Engineer: The target is a dehydratase from Xanthomonas: MVPGVVVLDHVLQAVEAVHGPRAAARLPQVKFVQPLLPGQTASVTLEGDGPRWRFRVQRDGALLVSGELVAEAAA

The starting binder is an antibody Fv: VH: QITLKESGPTLVKPTQTLTLTCTFSGFSLSTAGIGVSWIRQPPGKALEWLASILSIRFIANNPSLKSRLTVTKDTSKNQVVLTMTNMDPVDTATYYCARLDNYIGIGIRFPVWGQGTLVTVSS VL: DIQMTQSPSSLSTSVGDRVTITCRASQGINSSLAWYQQKPGKAPKLLIYAASTLQSGVASRFSGSGSGTDFTFTISSLQPEDVATYFCQQGYSVPFTFGQGTKLEIK

In silico complex, binder last:
Amino acid sequence: MVPGVVVLDHVLQAVEAVHGPRAAARLPQVKFVQPLLPGQTASVTLEGDGPRWRFRVQRDGALLVSGELVAEAAA
Amino acid sequence: QITLKESGPTLVKPTQTLTLTCTFSGFSLSTAGIGVSWIRQPPGKALEWLASILSIRFIANNPSLKSRLTVTKDTSKNQVVLTMTNMDPVDTATYYCARLDNYIGIGIRFPVWGQGTLVTVSS
Amino acid sequence: DIQMTQSPSSLSTSVGDRVTITCRASQGINSSLAWYQQKPGKAPKLLIYAASTLQSGVASRFSGSGSGTDFTFTISSLQPEDVATYFCQQGYSVPFTFGQGTKLEIK
């Protein structure tokens, strides 16, 4: 089992790749739907321009994690 | 050996801000899948989740209380701090900090709890 | 928010009896369900997570089953030290929520 926070770290990394460094993220909404096993890959879909994004993490059409995050630019 | 302990005032007046500190040992917030949560229990009532440090990078607050709650951390001291504004007598409860374990598909769970601290809000 | 509803609210039974407590989620939570024991004046103790997985160091007379919305907690043979309040908890989505509890007594 991959820890849920590892999956969330990948989501934040995807945000930072496009929008630059972020402070710690708040999660107004999050749903932990299905596991990701070691060695499996998943895709991240992001919607928004910040500081608020909606995200989904999927593998082969199955939803793994979804939610909304809020992260301000790092000072 | 994993331990957590809550500290802070036991009596608060209405409208004041409550600050509670969770001091823990035997684990680190940098460990993947491990966090710290604040959970309260009014006398004779159900437990209510307040907020969590899910990891070094992620914080979640109960939406019903979000504007009143701030959770911060001091990793050098192994501490997590809850700040809750505008206290009211209905906020009288035992406040716990607990270790949070986070594995997708298994569900978030709280395997280790502090002893709790009763916070009374009255004039 | 996912509401967790337990049944019964209280239960009085004899040492050696089988005890069954149910928990119903207002929405599907797959198997993201934990059970806790709480004695008066004490913090909750995790007994079961992932609906059916026994926490390390917990007696084998405790068990859990279910998925989706309907979950069952069982004590196969009640012991005197099992007098407590029992709670379910969903860890599927924020806010994480707890059942109202079932108070278990020995008659």

Where do they meet?

Analyst: The site spans the target's N-terminal loop, the following helix, and the stretch from Arg22 to Pro35, much of it strand. Antibody residues carry H: or L: for the heavy or light chain, target residues have no prefix, and numbering is sequential along each chain. Every structure and effect here is predicted, with no binding measurements involved.

Engineer: What does H:Ile104Asn do? This CDR-H3 isoleucine rests against Gly4, Val7, Phe32, Gln34, Pro35 and Val65.

Analyst: Predicted binding is essentially unchanged. Asparagine only grazes Met1, H:Ile106 picks up Pro35, and H:Ala32 leaves Pro3. The isoleucine's contacts appear dispensable, but the starting design stays.

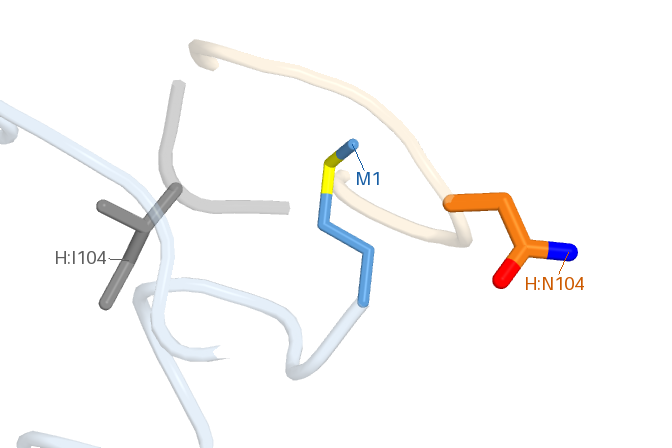
H:Ile104Asn near Met1, with the old binder overlaid on the new pose; the old side chain is gray, the new one orange and target residues blue. In every panel, a dashed line is a polar contact in that particular model; the text follows the consensus of the predictions, so the two can differ.

Engineer: And L:Ser93Met, in CDR-L3, where serine touches Lys31?

Analyst: The modelled interface is about as good as before. Methionine also touches Lys31, and its extra length finds no new partner.

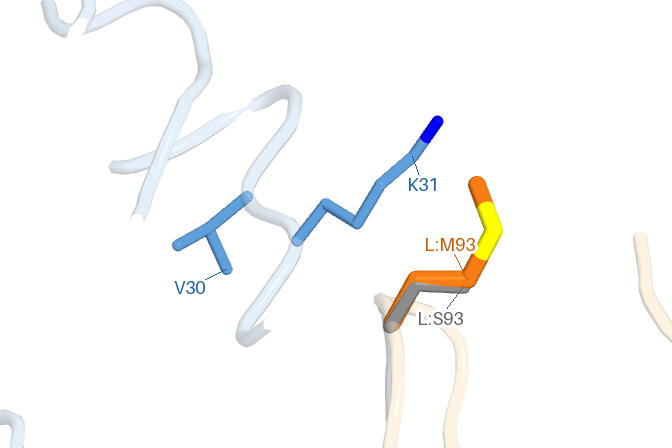
L:Ser93Met beside Val30 and Lys31.

Engineer: Next door, L:Val94 contacts Val30 and shares a backbone hydrogen bond with it. What about L:Val94Leu?

Analyst: Expected affinity hardly moves. Leucine reaches Leu27, Gln29 and Val30, but the hydrogen bond disappears and H:Phe58 loses Asp9. The gains and losses may cancel.

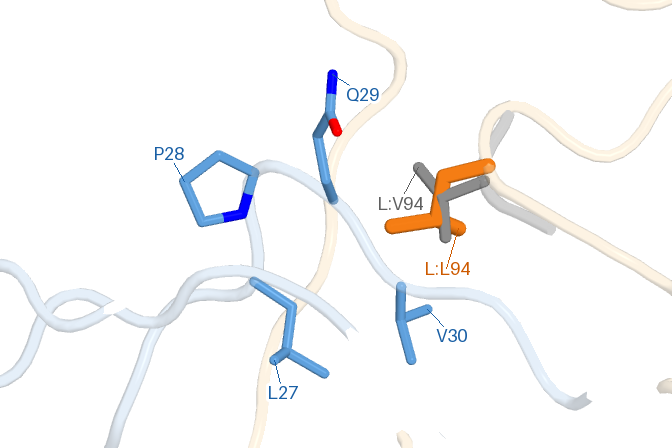
L:Val94Leu with Leu27, Pro28, Gln29 and Val30.

Engineer: In CDR-H2, H:Arg57 lies against Leu12, forms a salt bridge with Glu16, and hydrogen-bonds to the backbones of Arg22 and Ala25. How does H:Arg57Leu fare?

Analyst: It is predicted to bind far worse, and the antibody cannot be placed reliably. Leucine has neither the charge nor the side-chain hydrogen-bond donors of arginine, so it probably removes an anchor.

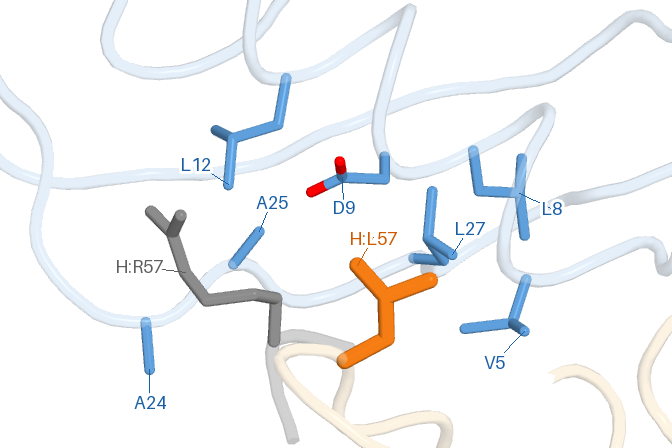
H:Arg57Leu with Asp9, Leu12, Ala25 and Leu27.

Engineer: H:Asn102, in CDR-H3, sits against Gly4 with a hydrogen bond between their backbones. What happens with H:Asn102Asp?

Analyst: The modelled interface improves, making this the best design so far. Aspartate keeps touching Gly4 and hydrogen-bonds to the backbones of both Gly4 and Val5, although H:Ala32 and H:Tyr103 lose Pro3. Gly4 and Val5 begin the helix, where exposed backbone NH groups plausibly welcome a carboxylate.

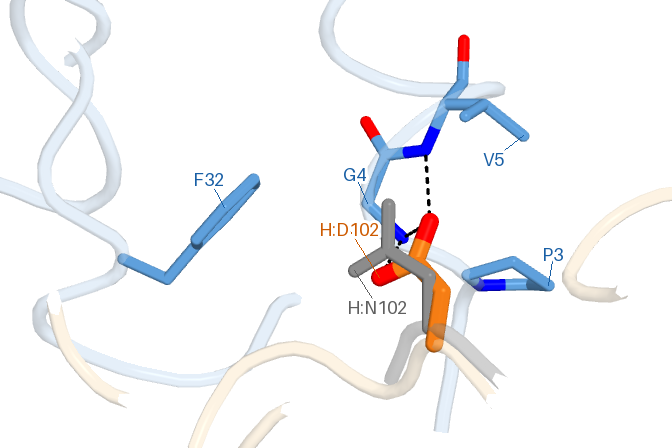
H:Asn102Asp with Pro3, Gly4, Val5 and Phe32.

Engineer: With that aspartate carried forward, what about H:Leu54Val? This CDR-H2 leucine only brushes Val5 and Leu27.

Analyst: Predicted binding is sharply reduced. Valine and H:Phe58 both gain packing against Val5, so the contacts do not explain the loss.

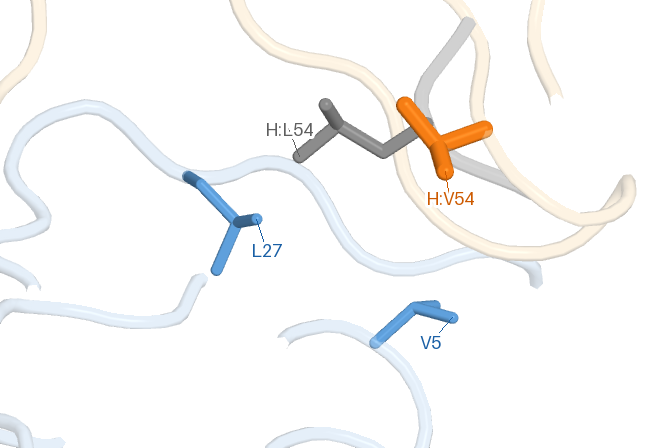
H:Leu54Val near Val5 and Leu27.

Engineer: One variant combines H:Ile104Tyr, L:Gln27Trp and L:Tyr92Trp. The isoleucine now touches Pro3, Gly4, Val7, Gln34 and Pro35, and the CDR-L1 glutamine grazes Lys31. The CDR-L3 tyrosine lies along Lys31 to Val33, with a backbone bond to Phe32.

Analyst: Together they are expected to reduce affinity greatly, and no dependable pose emerges. Three larger aromatics may crowd the interface, but the blame cannot be assigned to any one.

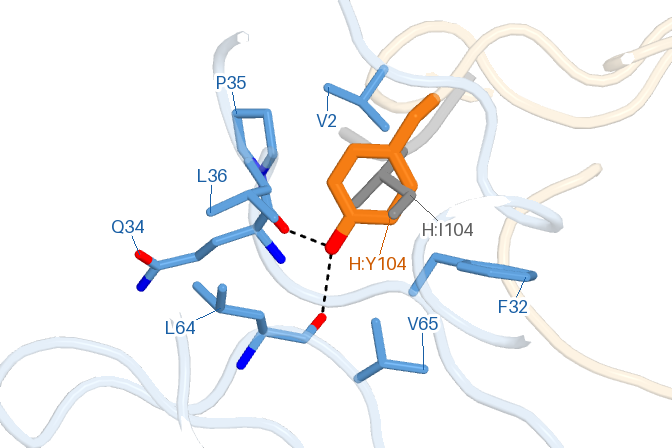
H:Ile104Tyr with Phe32, Gln34, Pro35 and Val65.

Engineer: What about H:Gly105Ala, where CDR-H3 passes lightly over Gln34 and Pro35?

Analyst: The modelled interface deteriorates. Alanine makes only a glancing contact with Met1, while H:Tyr103 regains Pro3. Glycine may allow a loop shape that even a methyl group disturbs.

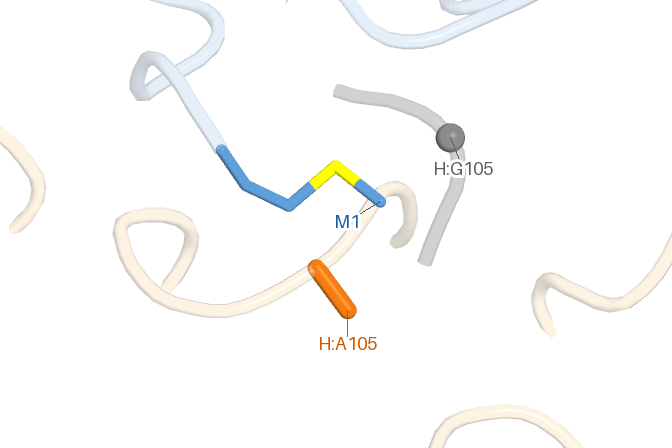
H:Gly105Ala near Met1, with the old binder overlaid on the new pose.

Engineer: H:Arg57Lys keeps the positive charge of the residue that contacts Leu12, Glu16, Arg22 and Ala25. How does it compare?

Analyst: It is predicted to bind worse. Lysine retains the backbone bond to Ala25 but forms its salt bridge with Asp9, giving up the other three partners, while H:Phe58 gains Val5. Charge alone seems insufficient: arginine's longer, forked side chain can engage Glu16 and the Arg22 backbone together.

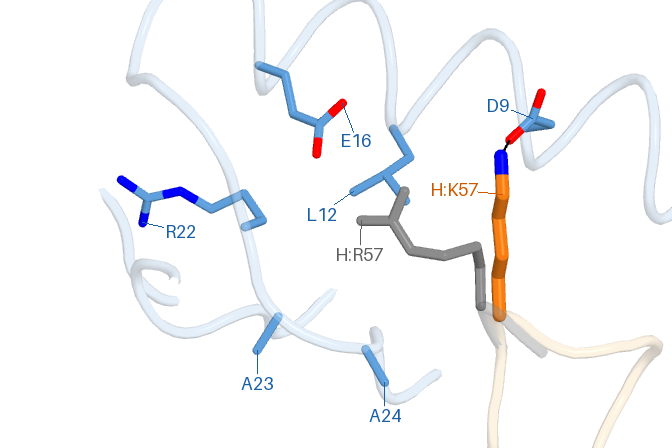
H:Arg57Lys with Asp9, Leu12, Glu16 and Arg22.

Engineer: Consider H:Arg57Ile, H:Asp102Met and L:Asn30Val together. The arginine pairs with Glu16, the aspartate bonds to Gly4 and Val5, and the CDR-L1 asparagine bonds to the Val33 backbone.

Analyst: This is expected to hurt badly, and the pose is too uncertain to read contacts from. Replacing three polar side chains with hydrophobic ones probably strips away hydrogen bonds, though their separate costs are unknown.

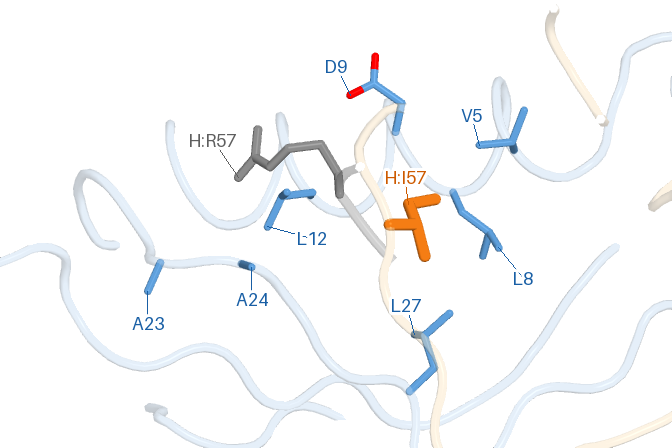
H:Arg57Ile with Leu8, Asp9, Leu12 and Ala24.

Engineer: H:Ser55, in CDR-H2, rests on Val5. What does H:Ser55Arg do?

Analyst: It is predicted to bind much worse. Arginine keeps Val5 and adds a salt bridge to Asp9, while H:Asp102 loses its packing on Gly4. The bulk may disturb the fit against the helix, and a new salt bridge need not repay the cost of shedding water.

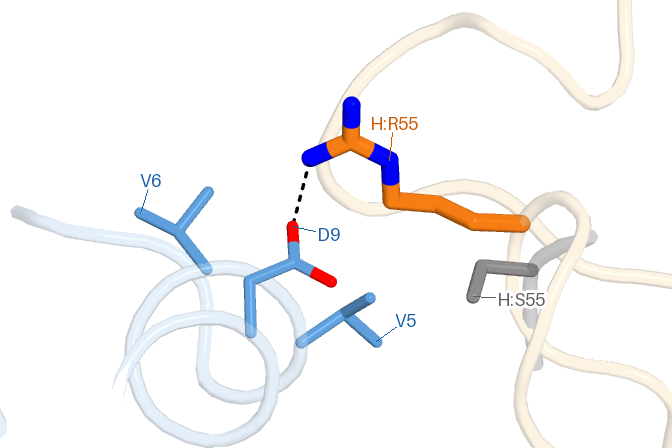
H:Ser55Arg with Val5, Val6 and Asp9.

Engineer: How about H:Ile59Ser, H:Ile104Pro and L:Pro95Leu? H:Ile59, in CDR-H2, pairs its backbone with Ala25 and Leu27. H:Ile104 touches Pro3, Gly4, Val7, Gln34 and Pro35, and L:Pro95, in CDR-L3, has no lasting target contact.

Analyst: Predicted binding is improved, and all three enter the best design so far. Serine keeps both backbone bonds, while neither of the other new residues contacts the target consistently. H:Tyr103 gains Pro3, but H:Ser55 and H:Asp102 lose packing on Val5 and Gly4, respectively. These contacts do not explain the gain. Adding one proline and removing another might reshape the loops, but the credit belongs to the set.

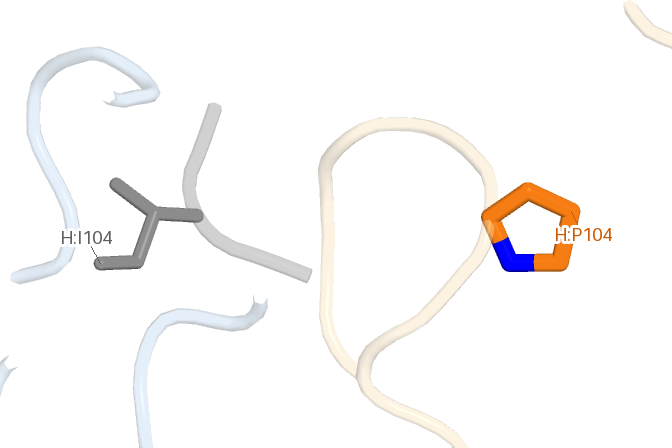
H:Ile104Pro, with the old binder overlaid on the new pose and no target residue near enough to draw.

Engineer: In that design, H:Tyr103 of CDR-H3 lies against Met1 and Pro3. What follows from H:Tyr103Arg?

Analyst: Predicted binding stays about level, so tyrosine remains. Arginine holds on to Pro3, and H:Ile106 takes up Met1, which may compensate.

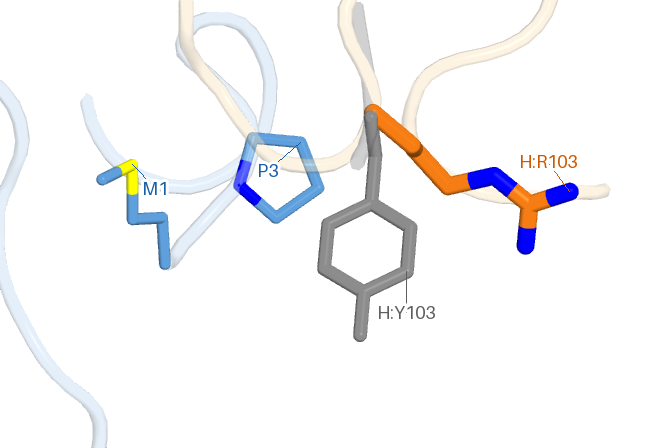
H:Tyr103Arg beside Met1 and Pro3.

Engineer: Another variant joins H:Leu54Trp, H:Arg57Leu and L:Val94Met. Beforehand, the leucine skims Val5 and Leu27, the arginine engages Leu12, Glu16, Arg22 and Ala25, and the valine pairs with Val30.

Analyst: The modelled interface deteriorates severely. Tryptophan touches Val5, leucine touches Ala24, and methionine touches Leu27 and Val30, with the backbone bonds to Ala25 and Val30 intact. H:Ile56 gains Val5 and Asp9, and H:Asp102 shifts its packing from Pro3 to Gly4. Losing the arginine's polar contacts is a likely contributor, since H:Arg57Leu alone is very costly in the starting design.

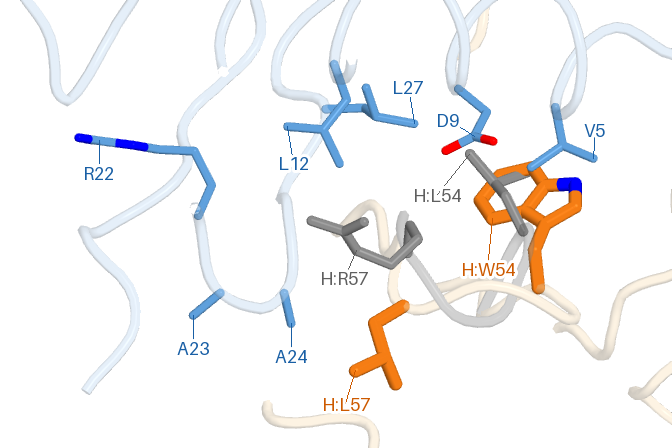
H:Arg57Leu and H:Leu54Trp with Val5, Leu12, Ala24 and Leu27.

Engineer: What does H:Leu54Val do in this newer background, where leucine still only brushes Val5 and Leu27?

Analyst: Again it is expected to reduce affinity greatly. Valine settles against Val5, and the contacts offer no explanation. The same result in two backgrounds suggests that leucine supports the shape of CDR-H2 in a way the shorter, beta-branched valine cannot.

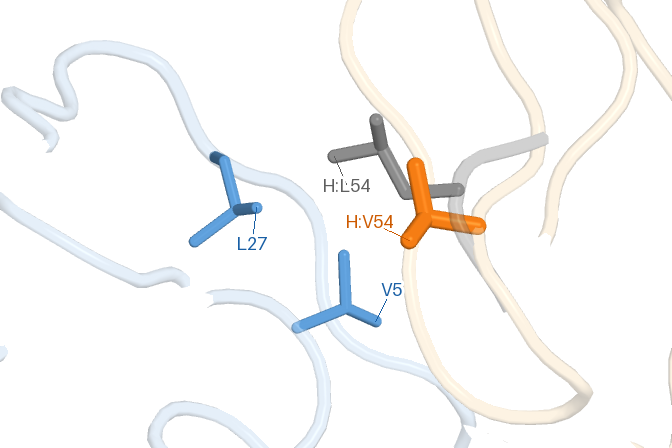
H:Leu54Val with Val5 and Leu27.

Engineer: And H:Ala32Leu, in CDR-H1, where alanine just reaches Val6?

Analyst: Predicted binding is much the same. Leucine makes fuller contact with Val6, apparently to little benefit, and alanine stays.

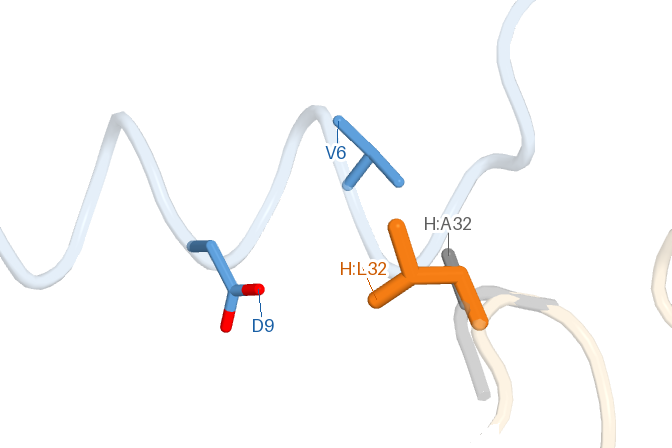
H:Ala32Leu near Val6 and Asp9.

Engineer: H:Asp102 now touches Pro3 and bonds to the backbones of Gly4 and Val5. What about H:Asp102Asn, restoring the starting residue?

Analyst: It is expected to enhance affinity, and it is kept. Asparagine makes a backbone-to-backbone bond with Gly4 and rests against Phe32. H:Leu54 gains packing on Leu27, H:Ser55 on Val5 and H:Tyr103 on Val2, while H:Ile108 loses Phe32 and L:Ser93 loses Lys31. The preference at H:102 thus reverses once the three intervening substitutions are present, perhaps because they change how CDR-H3 meets the start of the helix.

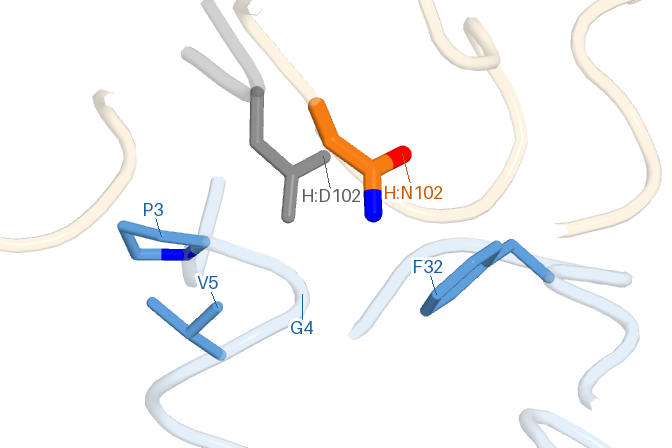
H:Asp102Asn with Pro3, Gly4, Val5 and Phe32.

Engineer: Which design comes out best overall?

Analyst: That last variant, with this sequence: VH: QITLKESGPTLVKPTQTLTLTCTFSGFSLSTAGIGVSWIRQPPGKALEWLASILSIRFSANNPSLKSRLTVTKDTSKNQVVLTMTNMDPVDTATYYCARLDNYPGIGIRFPVWGQGTLVTVSS VL: DIQMTQSPSSLSTSVGDRVTITCRASQGINSSLAWYQQKPGKAPKLLIYAASTLQSGVASRFSGSGSGTDFTFTISSLQPEDVATYFCQQGYSVLFTFGQGTKLEIK

It differs from the start by H:Ile59Ser, H:Ile104Pro and L:Pro95Leu, and it is predicted to bind far better, with a confidently modelled interface. In this complex H:Pro104 does contact the target, at Gly4, Phe32 and Val65, and H:Gly105 forms a backbone bond with Phe32.

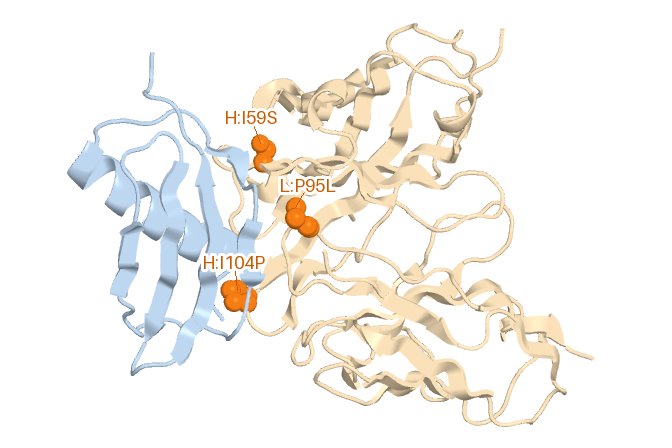
The whole final complex, with the target pale blue, the binder pale orange and side chains that differ from the start as orange spheres.

Engineer: So what does this target want from a binder?

Analyst: The predictions favor arginine at H:57, linking Glu16 with the Arg22 backbone, and leucine over valine at H:54. Nearby, small serine suits H:55, and aromatic H:Phe58 covers a largely hydrophobic patch around Val5, Leu8, Leu12 and Leu27, though no variant tests it. Backbone hydrogen bonds run along the target's strand from H:Arg57, H:Ser59, L:Val94, L:Tyr92 and H:Gly105.

They also favor glycine at H:105 and, as a set, H:Ser59, H:Pro104 and L:Leu95. H:102 does better with asparagine alongside that set and with aspartate without it. Extra hydrophobic bulk at H:32, L:93 or L:94 brings no clear predicted gain.

The changes to avoid are replacing H:Arg57, even with lysine, putting arginine at H:55, installing larger aromatics at H:104, L:27 and L:92 together, and trading several polar contacts for hydrophobic side chains.